# Replacements in an antibody Fv against an Hpt domain-containing protein

The target was an Hpt domain-containing protein from Planctomycetota.

Target sequence: MPVPPNTPGPQSQQSPIVSEFASDPDMAELVALFVQEMPARLASLKASWQSQELSEVQRLAHQIKGASGGYGFSQVGSAAAALEKSLIALSEGSSRSSTDELRSKFDELISLCQRVRT

Starting Fv, with its heavy chain (HC) and light chain (LC) each numbered sequentially: VH: QVQLVQSGAEVKKPGASVKVSCKASGYISPKDIINWVRQATGQGLEWMGGMVPLLGPAGYAQKFQGRVTMTTNTAISTAYMELSSLRSEDTAVYYCVRAFNFSSGGSRNSYLDPWGQGTLVTVSS VL: QSVLTQPPSASGTPGQRVTISCSGSSSNIGRYHVSWYQQLPGTAPKLLIYSNNKRPSGVPDRFSGSKSGTSASLAIGGLQSEDEADYYCAARDGPSPLTHVFGGGTRLTVL

Backbone model:
Amino acid sequence: MPVPPNTPGPQSQQSPIVSEFASDPDMAELVALFVQEMPARLASLKASWQSQELSEVQRLAHQIKGASGGYGFSQVGSAAAALEKSLIALSEGSSRSSTDELRSKFDELISLCQRVRT
Amino acid sequence: QVQLVQSGAEVKKPGASVKVSCKASGYISPKDIINWVRQATGQGLEWMGGMVPLLGPAGYAQKFQGRVTMTTNTAISTAYMELSSLRSEDTAVYYCVRAFNFSSGGSRNSYLDPWGQGTLVTVSS
Amino acid sequence: QSVLTQPPSASGTPGQRVTISCSGSSSNIGRYHVSWYQQLPGTAPKLLIYSNNKRPSGVPDRFSGSKSGTSASLAIGGLQSEDEADYYCAARDGPSPLTHVFGGGTRLTVL
């Protein structure tokens, strides 16, 4: 007789990633600035990927690696480093990473960056 | 101990641009912010803007919006300030200075140390 | 047009105590710590006082600072001829992040 409940909403929510310095009051303002700038970094990264400007993707990944490491987002930094390393190897002809491997590393970096919060 | 060493004096004509460099000779931590402050002859100190080396510009004073660009090259520990559309009233000594940020009693504070030696920029016809 | 207000000049004779005021608002001194800078002629400013009343290493204890409400004060006791300089107060200014404001400066003459 009772109708089953409505279909649950999308199950795409992932837990936020907060800084390893979240309890350091001296870092709080700079961590907040890093988080605030992440959407613009993501937009640039996606645009460069869509245009297949891989040298620009490499440059952006390098910047994300440095900033993420400095402000306590080590998981993001590791993903950026992995993507950067594969792109450097490809540009030097020292490795034949598959298109799928590069896409997987890019998608992982995007996913982690989208979860970054104060 | 960090030291900030700036590029040499410049003479420019009105309408030109100037780019002043500021090289750090020690470790710059993620907490440190490079600020630019200018001082016209016989005048006071005027804050122009701040720049976080790992992130980019934190903000520019409204007076300089649209004319100032602050950048870094972290590989060589160097910050830059570029001022365009120069006029005679831009004649000043330009300083870079580190802002050290800290928290005390729930407030976010800073102080300015060390200062670069200053770069005289003269704008004349 | 400095954001923080200082007297444009101050004077004293050797051995005297001189004070230099710095007046701000709730968005700066009322909210943030004050720092003071000494500028000798022809040189870059030097940090003199930070955190309202703390001296960095090498600054004599005759320099002291205080803060009350939206105002701050620098005191120089036992005035010496080498204290003749320009003095600036500074603080952060909210709500914009990482923004700094200065006083207009006080020229101290030692008579």

All structures and binding outcomes described here came from computation, not from experiment.

## HC P30L, HC L55F and LC P97V

HC P30L, HC L55F and LC P97V gave a predicted binder far poorer than the running best, at this point the starting Fv. HC Pro30 had rested against target Gly70 and Tyr71, with a backbone hydrogen bond to the latter. HC Leu55 had occupied a hydrophobic patch formed by target Leu33, Phe34 and Tyr71, while LC Pro97 only grazed target Glu29. The new design could not be placed reliably on the target. A rigid ring may have fitted the patch poorly, although losing either proline could also have altered a loop.

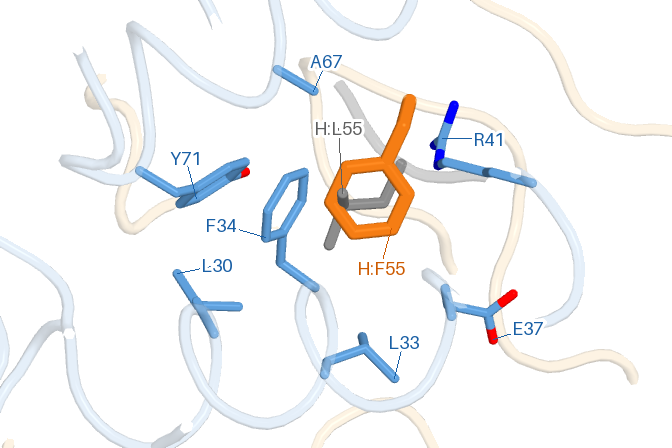
HC L55F beside target Leu33, Phe34 and Tyr71, with the old side chain in gray, the new one in orange and target residues in blue. Throughout, dashed lines are the polar contacts of just the one model drawn; some don't hold up in repeat predictions, and the text doesn't count them.

## HC P30S, HC V52W, HC L54F and LC L98K

Relative to the running best, this design was predicted to bind much worse. HC Ser30 kept the proline's contacts and added a hydrogen bond to the backbone of target Gly70. HC Trp52 reached target Leu33 as well as Leu30. HC Phe54 left target Tyr71 for Gly66 and Ala67 and made a backbone hydrogen bond to Arg41. However, LC Lys98 lost the leucine's contact with target Glu29, and the salt bridges from HC Lys31 to target Asp24 and from LC Arg92 to target Glu29 disappeared. These losses may have outweighed the added packing.

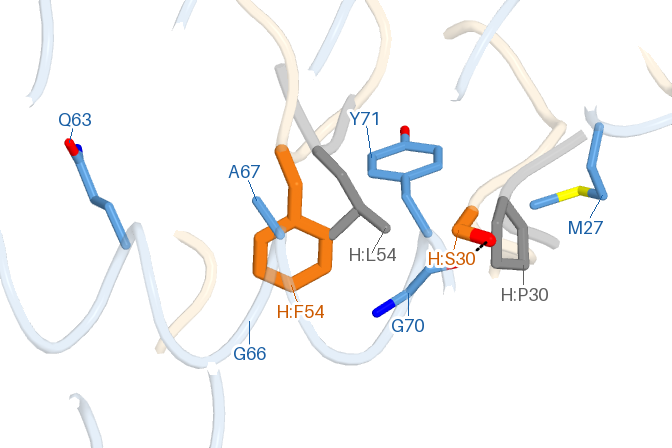
HC P30S and HC L54F with target Gly66, Ala67, Gly70 and Tyr71.

## HC P57K, HC R108K and LC L98H

With these replacements, the modelled association with the target seemed to hold. HC Lys57 formed a salt bridge with target Glu37, where proline had made no steady contact, and HC Lys108 lay against target Glu29 as arginine had. LC His98 gave up Glu29 and only brushed target Leu33, while LC Pro97 settled against Glu29. The new charge pair brought no evident net gain, and the starting Fv was retained.

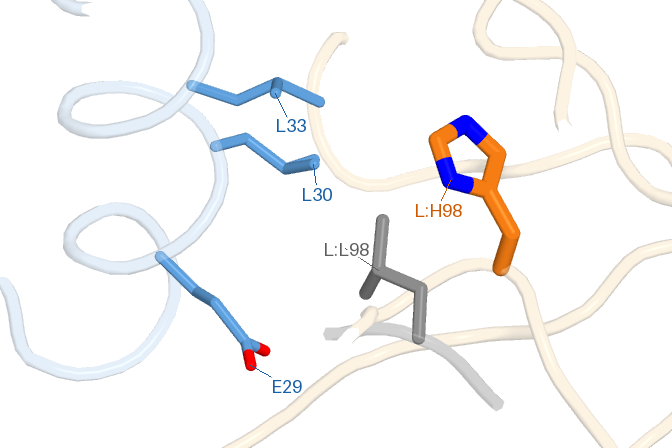
LC L98H near target Glu29, Leu30 and Leu33.

## HC V52T, HC F102W and LC P97H

With these replacements in place, the binder was predicted to underperform the running best by a wide margin. HC Val52 had packed against target Leu30, whereas HC Phe102 and LC Pro97 had made only glancing contact with target Asp26 and Glu29, respectively. No dependable binding orientation emerged. A hydroxyl beside a leucine, or extra bulk at the rim, could have been costly, but the cause remained unresolved.

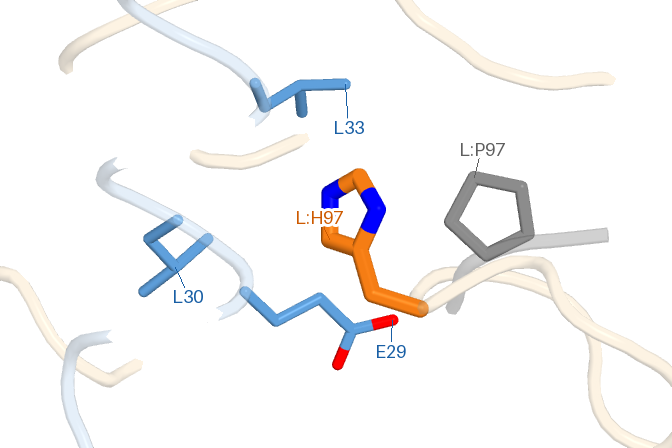
LC P97H, overlaid on the earlier design's pose, with target Glu29, Leu30 and Leu33.

## HC P30Y, HC F102L, HC R108F and LC P97S

Following these replacements, the complex was computed to be far less stable than that of the running best. They removed HC Pro30 from target Gly70 and Tyr71 and HC Arg108 from target Glu29, and changed the lightly engaged HC Phe102 and LC Pro97. The resulting model was too uncertain to assign contacts. The same two prolines had been replaced in the first design, suggesting that one or both helped to shape their loops.

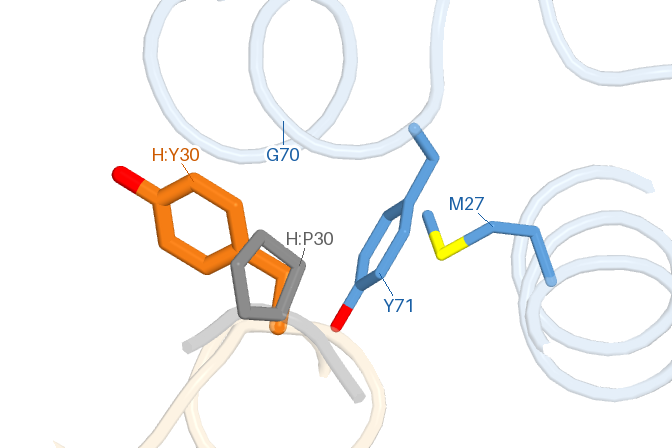
HC P30Y with target Met27, Gly70 and Tyr71.

## HC L54F, HC R108K and LC L98Y

Carrying these replacements, the binder was severely impaired in predicted binding relative to the running best. HC Phe54 kept target Tyr71 and added Gly66 and Ala67, HC Lys108 stayed on target Glu29, and LC Tyr98 shifted from Glu29 to target Leu30. HC Pro53 gained a backbone hydrogen bond to Tyr71, while HC Lys31 lost its salt bridge to target Asp24. These contact changes did not readily explain so large a decline.

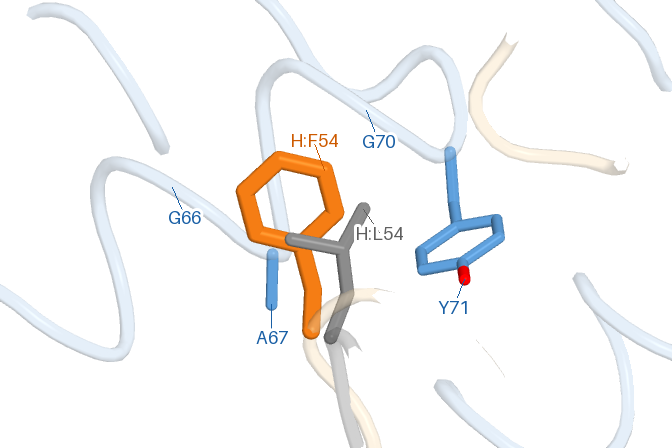
HC L54F with target Gly66, Ala67, Gly70 and Tyr71.

## HC L55M, HC F102G and HC R108G

These replacements gave a binder expected to be on par with the running best, which stayed unchanged. HC Met55, hydrophobic and flexible, covered target Leu33, Phe34 and Tyr71 as leucine had. HC Gly102 remained at the fringe of target Asp26, HC Gly108 lost contact with target Glu29, and HC Ser103 lost its hydrogen bond to the backbone of target Pro25. The large side chains at HC positions 102 and 108 thus appeared dispensable in this setting.

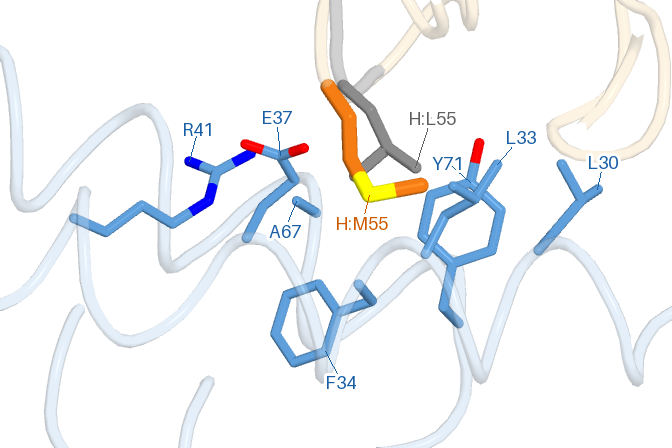
HC L55M among target Leu30, Leu33, Phe34 and Tyr71.

## HC K31R, HC A58G, HC S103Y and LC R92Y

Compared with the running best, this design was expected to bind far worse. HC Lys31 had formed salt bridges with target Asp24 and Asp26, HC Ser103 had hydrogen-bonded to target Pro25 and Asp26, and LC Arg92 had paired with target Glu29. HC Ala58 had made no lasting contact. No reliable complex was obtained, plausibly because several polar contacts with this acidic stretch were disturbed at once. Tyrosine, in particular, could not supply the charge of LC Arg92.

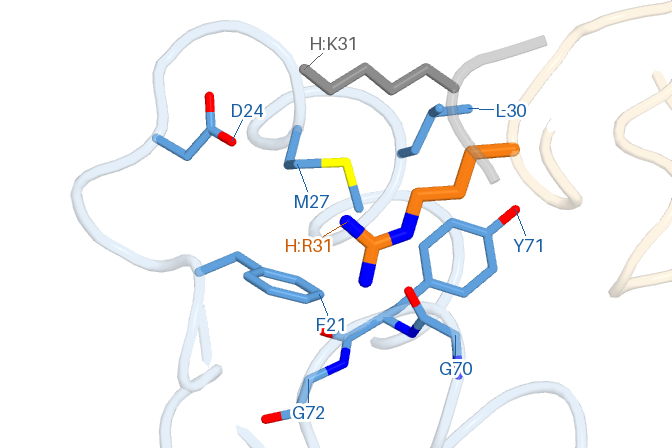
HC K31R, overlaid on the earlier design's pose, with target Asp24, Met27, Leu30 and Tyr71.

## HC V52I, HC L55M, HC N101H and HC R108G

With these replacements, the modelled association seemed to improve, and the design became the running best. HC His101 packed against target Glu29 and Leu30, where asparagine had made no steady contact. HC Met55 kept the hydrophobic patch and added a backbone hydrogen bond to target Arg41. HC Ile52 and HC Gly108 only skimmed their former partners, target Leu30 and Glu29. LC Leu98 also left Glu29, and HC Ser103 lost its hydrogen bond to target Pro25.

Because HC L55M and HC R108G had already appeared in a neutral design, the new histidine contact was a plausible source of the gain, although no design isolated it.

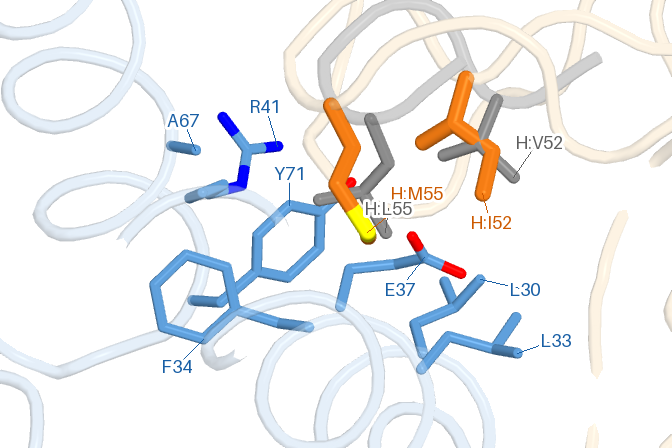
HC L55M and HC V52I with target Leu30, Leu33, Phe34, Arg41 and Tyr71.

## HC I28L, HC L54F and HC S107K

With these replacements in place, the binder matched the running best in predicted binding and was not carried forward. HC positions 28 and 107 made no steady target contact before or after, and HC Phe54 lay against target Tyr71 as leucine had. Phenylalanine was therefore tolerated here, which suggested that the earlier declines involving it depended on the accompanying residues.

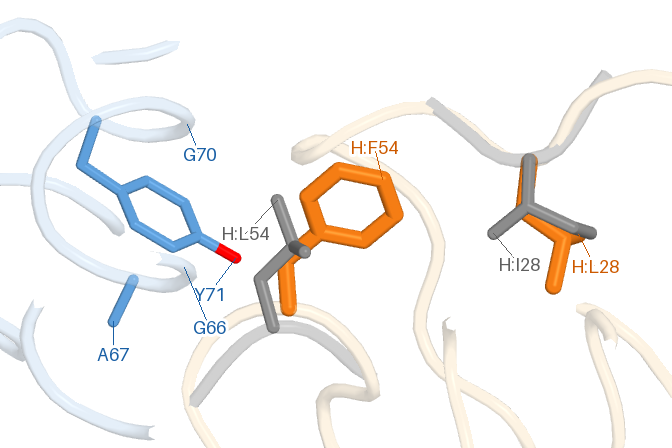
HC L54F and HC I28L, shown with target Gly66, Ala67, Gly70 and Tyr71.

## HC K31H, HC L54Y and HC P57M

Following these replacements, the complex was predicted to be more stable, and all three entered the running best. HC Tyr54 covered target Gly70 in addition to Tyr71, and HC Met57 reached target Leu33 and Glu37 from a previously unengaged position. HC His31 stayed against target Asp26 and Met27, but gave up the lysine's salt bridge to Asp26 and its contact with Leu30. Glycine leaves a helix surface open to a flat ring, and methionine can lie along the nonpolar part of a glutamate, so broader packing may have more than offset the lost charge pair.

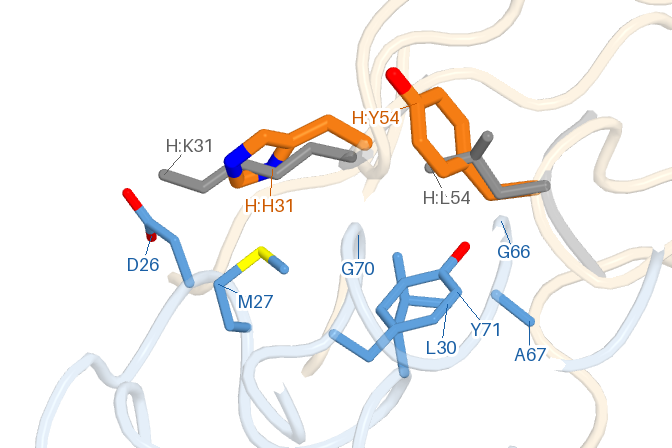
HC K31H and HC L54Y with target Asp26, Met27, Gly70 and Tyr71.

## HC G56E, HC F100Y and HC N109D

Carrying these replacements, the binder was improved in computed binding and became the running best. HC Glu56 packed against target Gln63 and hydrogen-bonded to it, whereas glycine had made no steady contact. A carboxylate is a good acceptor for a glutamine amide, making this the simplest explanation. HC positions 100 and 109 did not engage the target before or after, although indirect effects on the loop could not be excluded.

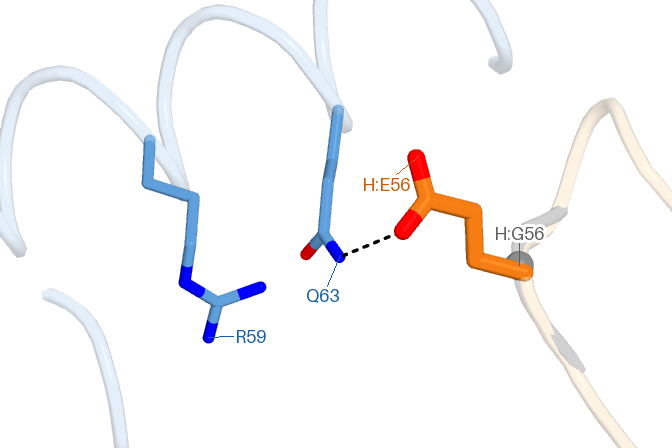
HC G56E with target Arg59 and Gln63.

## HC M55Y, HC M57V and HC S103H

These replacements yielded a much poorer predicted binder than the running best. HC Met55 had contacted target Leu30, Leu33, Phe34 and Tyr71, HC Met57 had spanned target Leu33 and Glu37, and HC Ser103 had sat against target Pro25 and Asp26. The design had no well-defined position on the target. As in the design containing HC L55F, a ring may have crowded the hydrophobic patch, but the shorter valine or bulkier histidine could also have contributed.

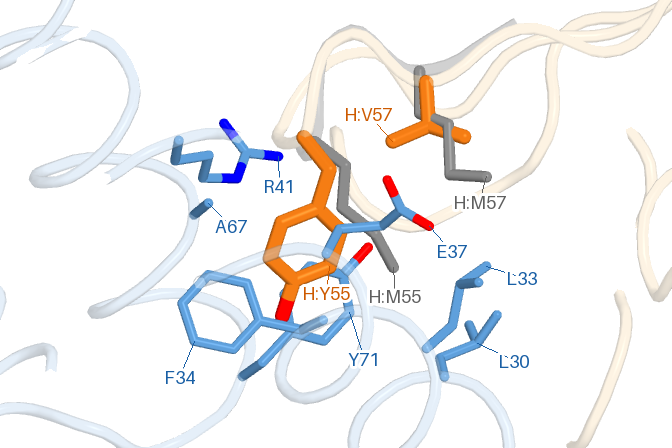
HC M55Y and HC M57V, overlaid on the earlier design's pose, with target Leu33, Phe34, Glu37 and Tyr71.

## HC P30F, HC H101L, HC F102N and HC S103L

Relative to the running best, this design was modelled as binding far worse. HC Phe30 preserved the proline's contacts, but HC Tyr54 lost target Gly70 and Tyr71, perhaps because the rings competed for one surface. HC Leu101 kept target Leu30 but not Glu29, and both HC Asn102 and HC His31 came away from target Asp26. New contacts from HC Leu103 to Glu29 and from HC Ser104 to Asp26 apparently did not compensate.

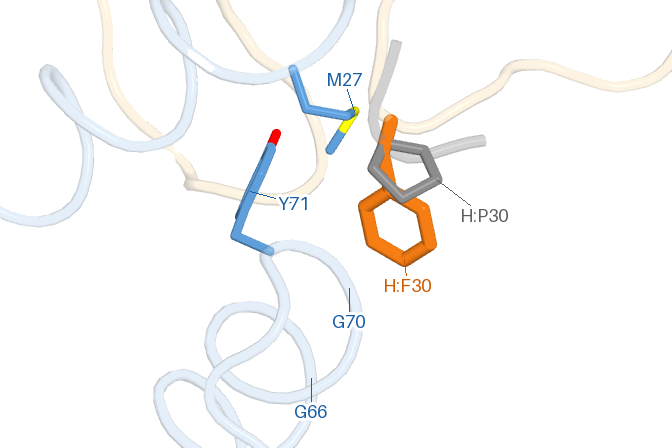
HC P30F with target Met27, Gly66, Gly70 and Tyr71.

## HC I52N, HC Y54I, HC H101Y and HC F102Y

With these replacements, the predicted association seemed to deteriorate sharply from that of the running best. HC Asn52 exchanged faint contacts for a hydrogen bond to target Tyr71, and HC Pro30 gained target Met27. However, HC Ile54 lost target Gly70, HC Tyr101 lost target Glu29, HC Tyr102 loosened from target Asp26, and HC Met55 lost target Leu30. Thinner packing across the site probably outweighed the new hydrogen bond.

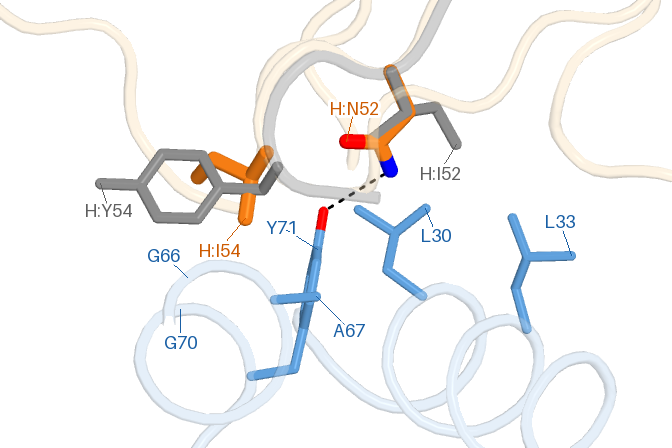
HC Y54I and HC I52N with target Leu30, Leu33, Gly70 and Tyr71.

## The combined replacements

The best design overall carried V52I, L55M, N101H and R108G, followed by K31H, L54Y and P57M, and then G56E, F100Y and N109D, all in the HC. It was predicted to bind far better than the starting Fv, with a confidently modelled interface.

Final sequence: VH: QVQLVQSGAEVKKPGASVKVSCKASGYISPHDIINWVRQATGQGLEWMGGMIPYMEMAGYAQKFQGRVTMTTNTAISTAYMELSSLRSEDTAVYYCVRAYHFSSGGSGDSYLDPWGQGTLVTVSS VL: QSVLTQPPSASGTPGQRVTISCSGSSSNIGRYHVSWYQQLPGTAPKLLIYSNNKRPSGVPDRFSGSKSGTSASLAIGGLQSEDEADYYCAARDGPSPLTHVFGGGTRLTVL

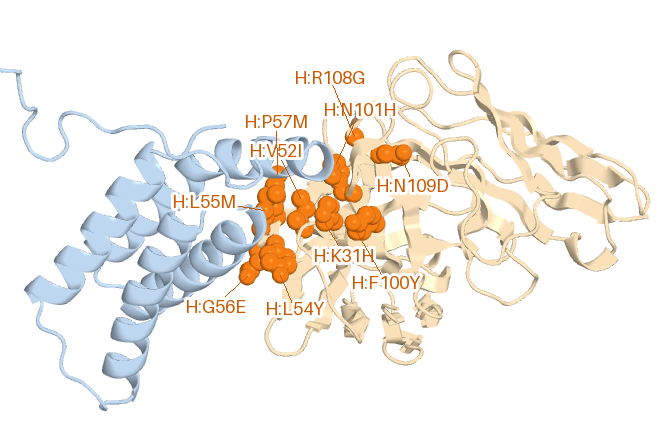
The final complex, with the target in pale blue, the binder in pale orange and side chains that differ from the start as orange spheres.

## What the predictions favored

The predictions favored a flexible, nonaromatic hydrophobic residue at HC position 55, with methionine covering target Leu30, Leu33, Phe34 and Tyr71. Beside it, HC Pro30 and HC Tyr54 lay over target Gly70 and Tyr71, the long HC Met57 reached target Leu33 and Glu37, and LC Pro97 met target Leu30 and Leu33.

Around this core, the preferred design placed rings against the acidic stretch: HC His31 on target Asp26 and Met27, HC His101 on target Glu29 and Leu30, and HC Phe102 on Asp26. Polar anchors came from the small HC Ser103 at target Pro25 and Asp26, the positive LC Arg92 at target Glu29, and the hydrogen-bond acceptor HC Glu56 at target Gln63.

Replacements were always made in groups, so the cautions remained inferences. The predictions argued against aromatic residues at HC position 55, larger side chains at HC position 103, and replacing HC Pro30, HC His101 or LC Pro97. They also disfavored adding a hydrogen bond at the cost of established packing across the site.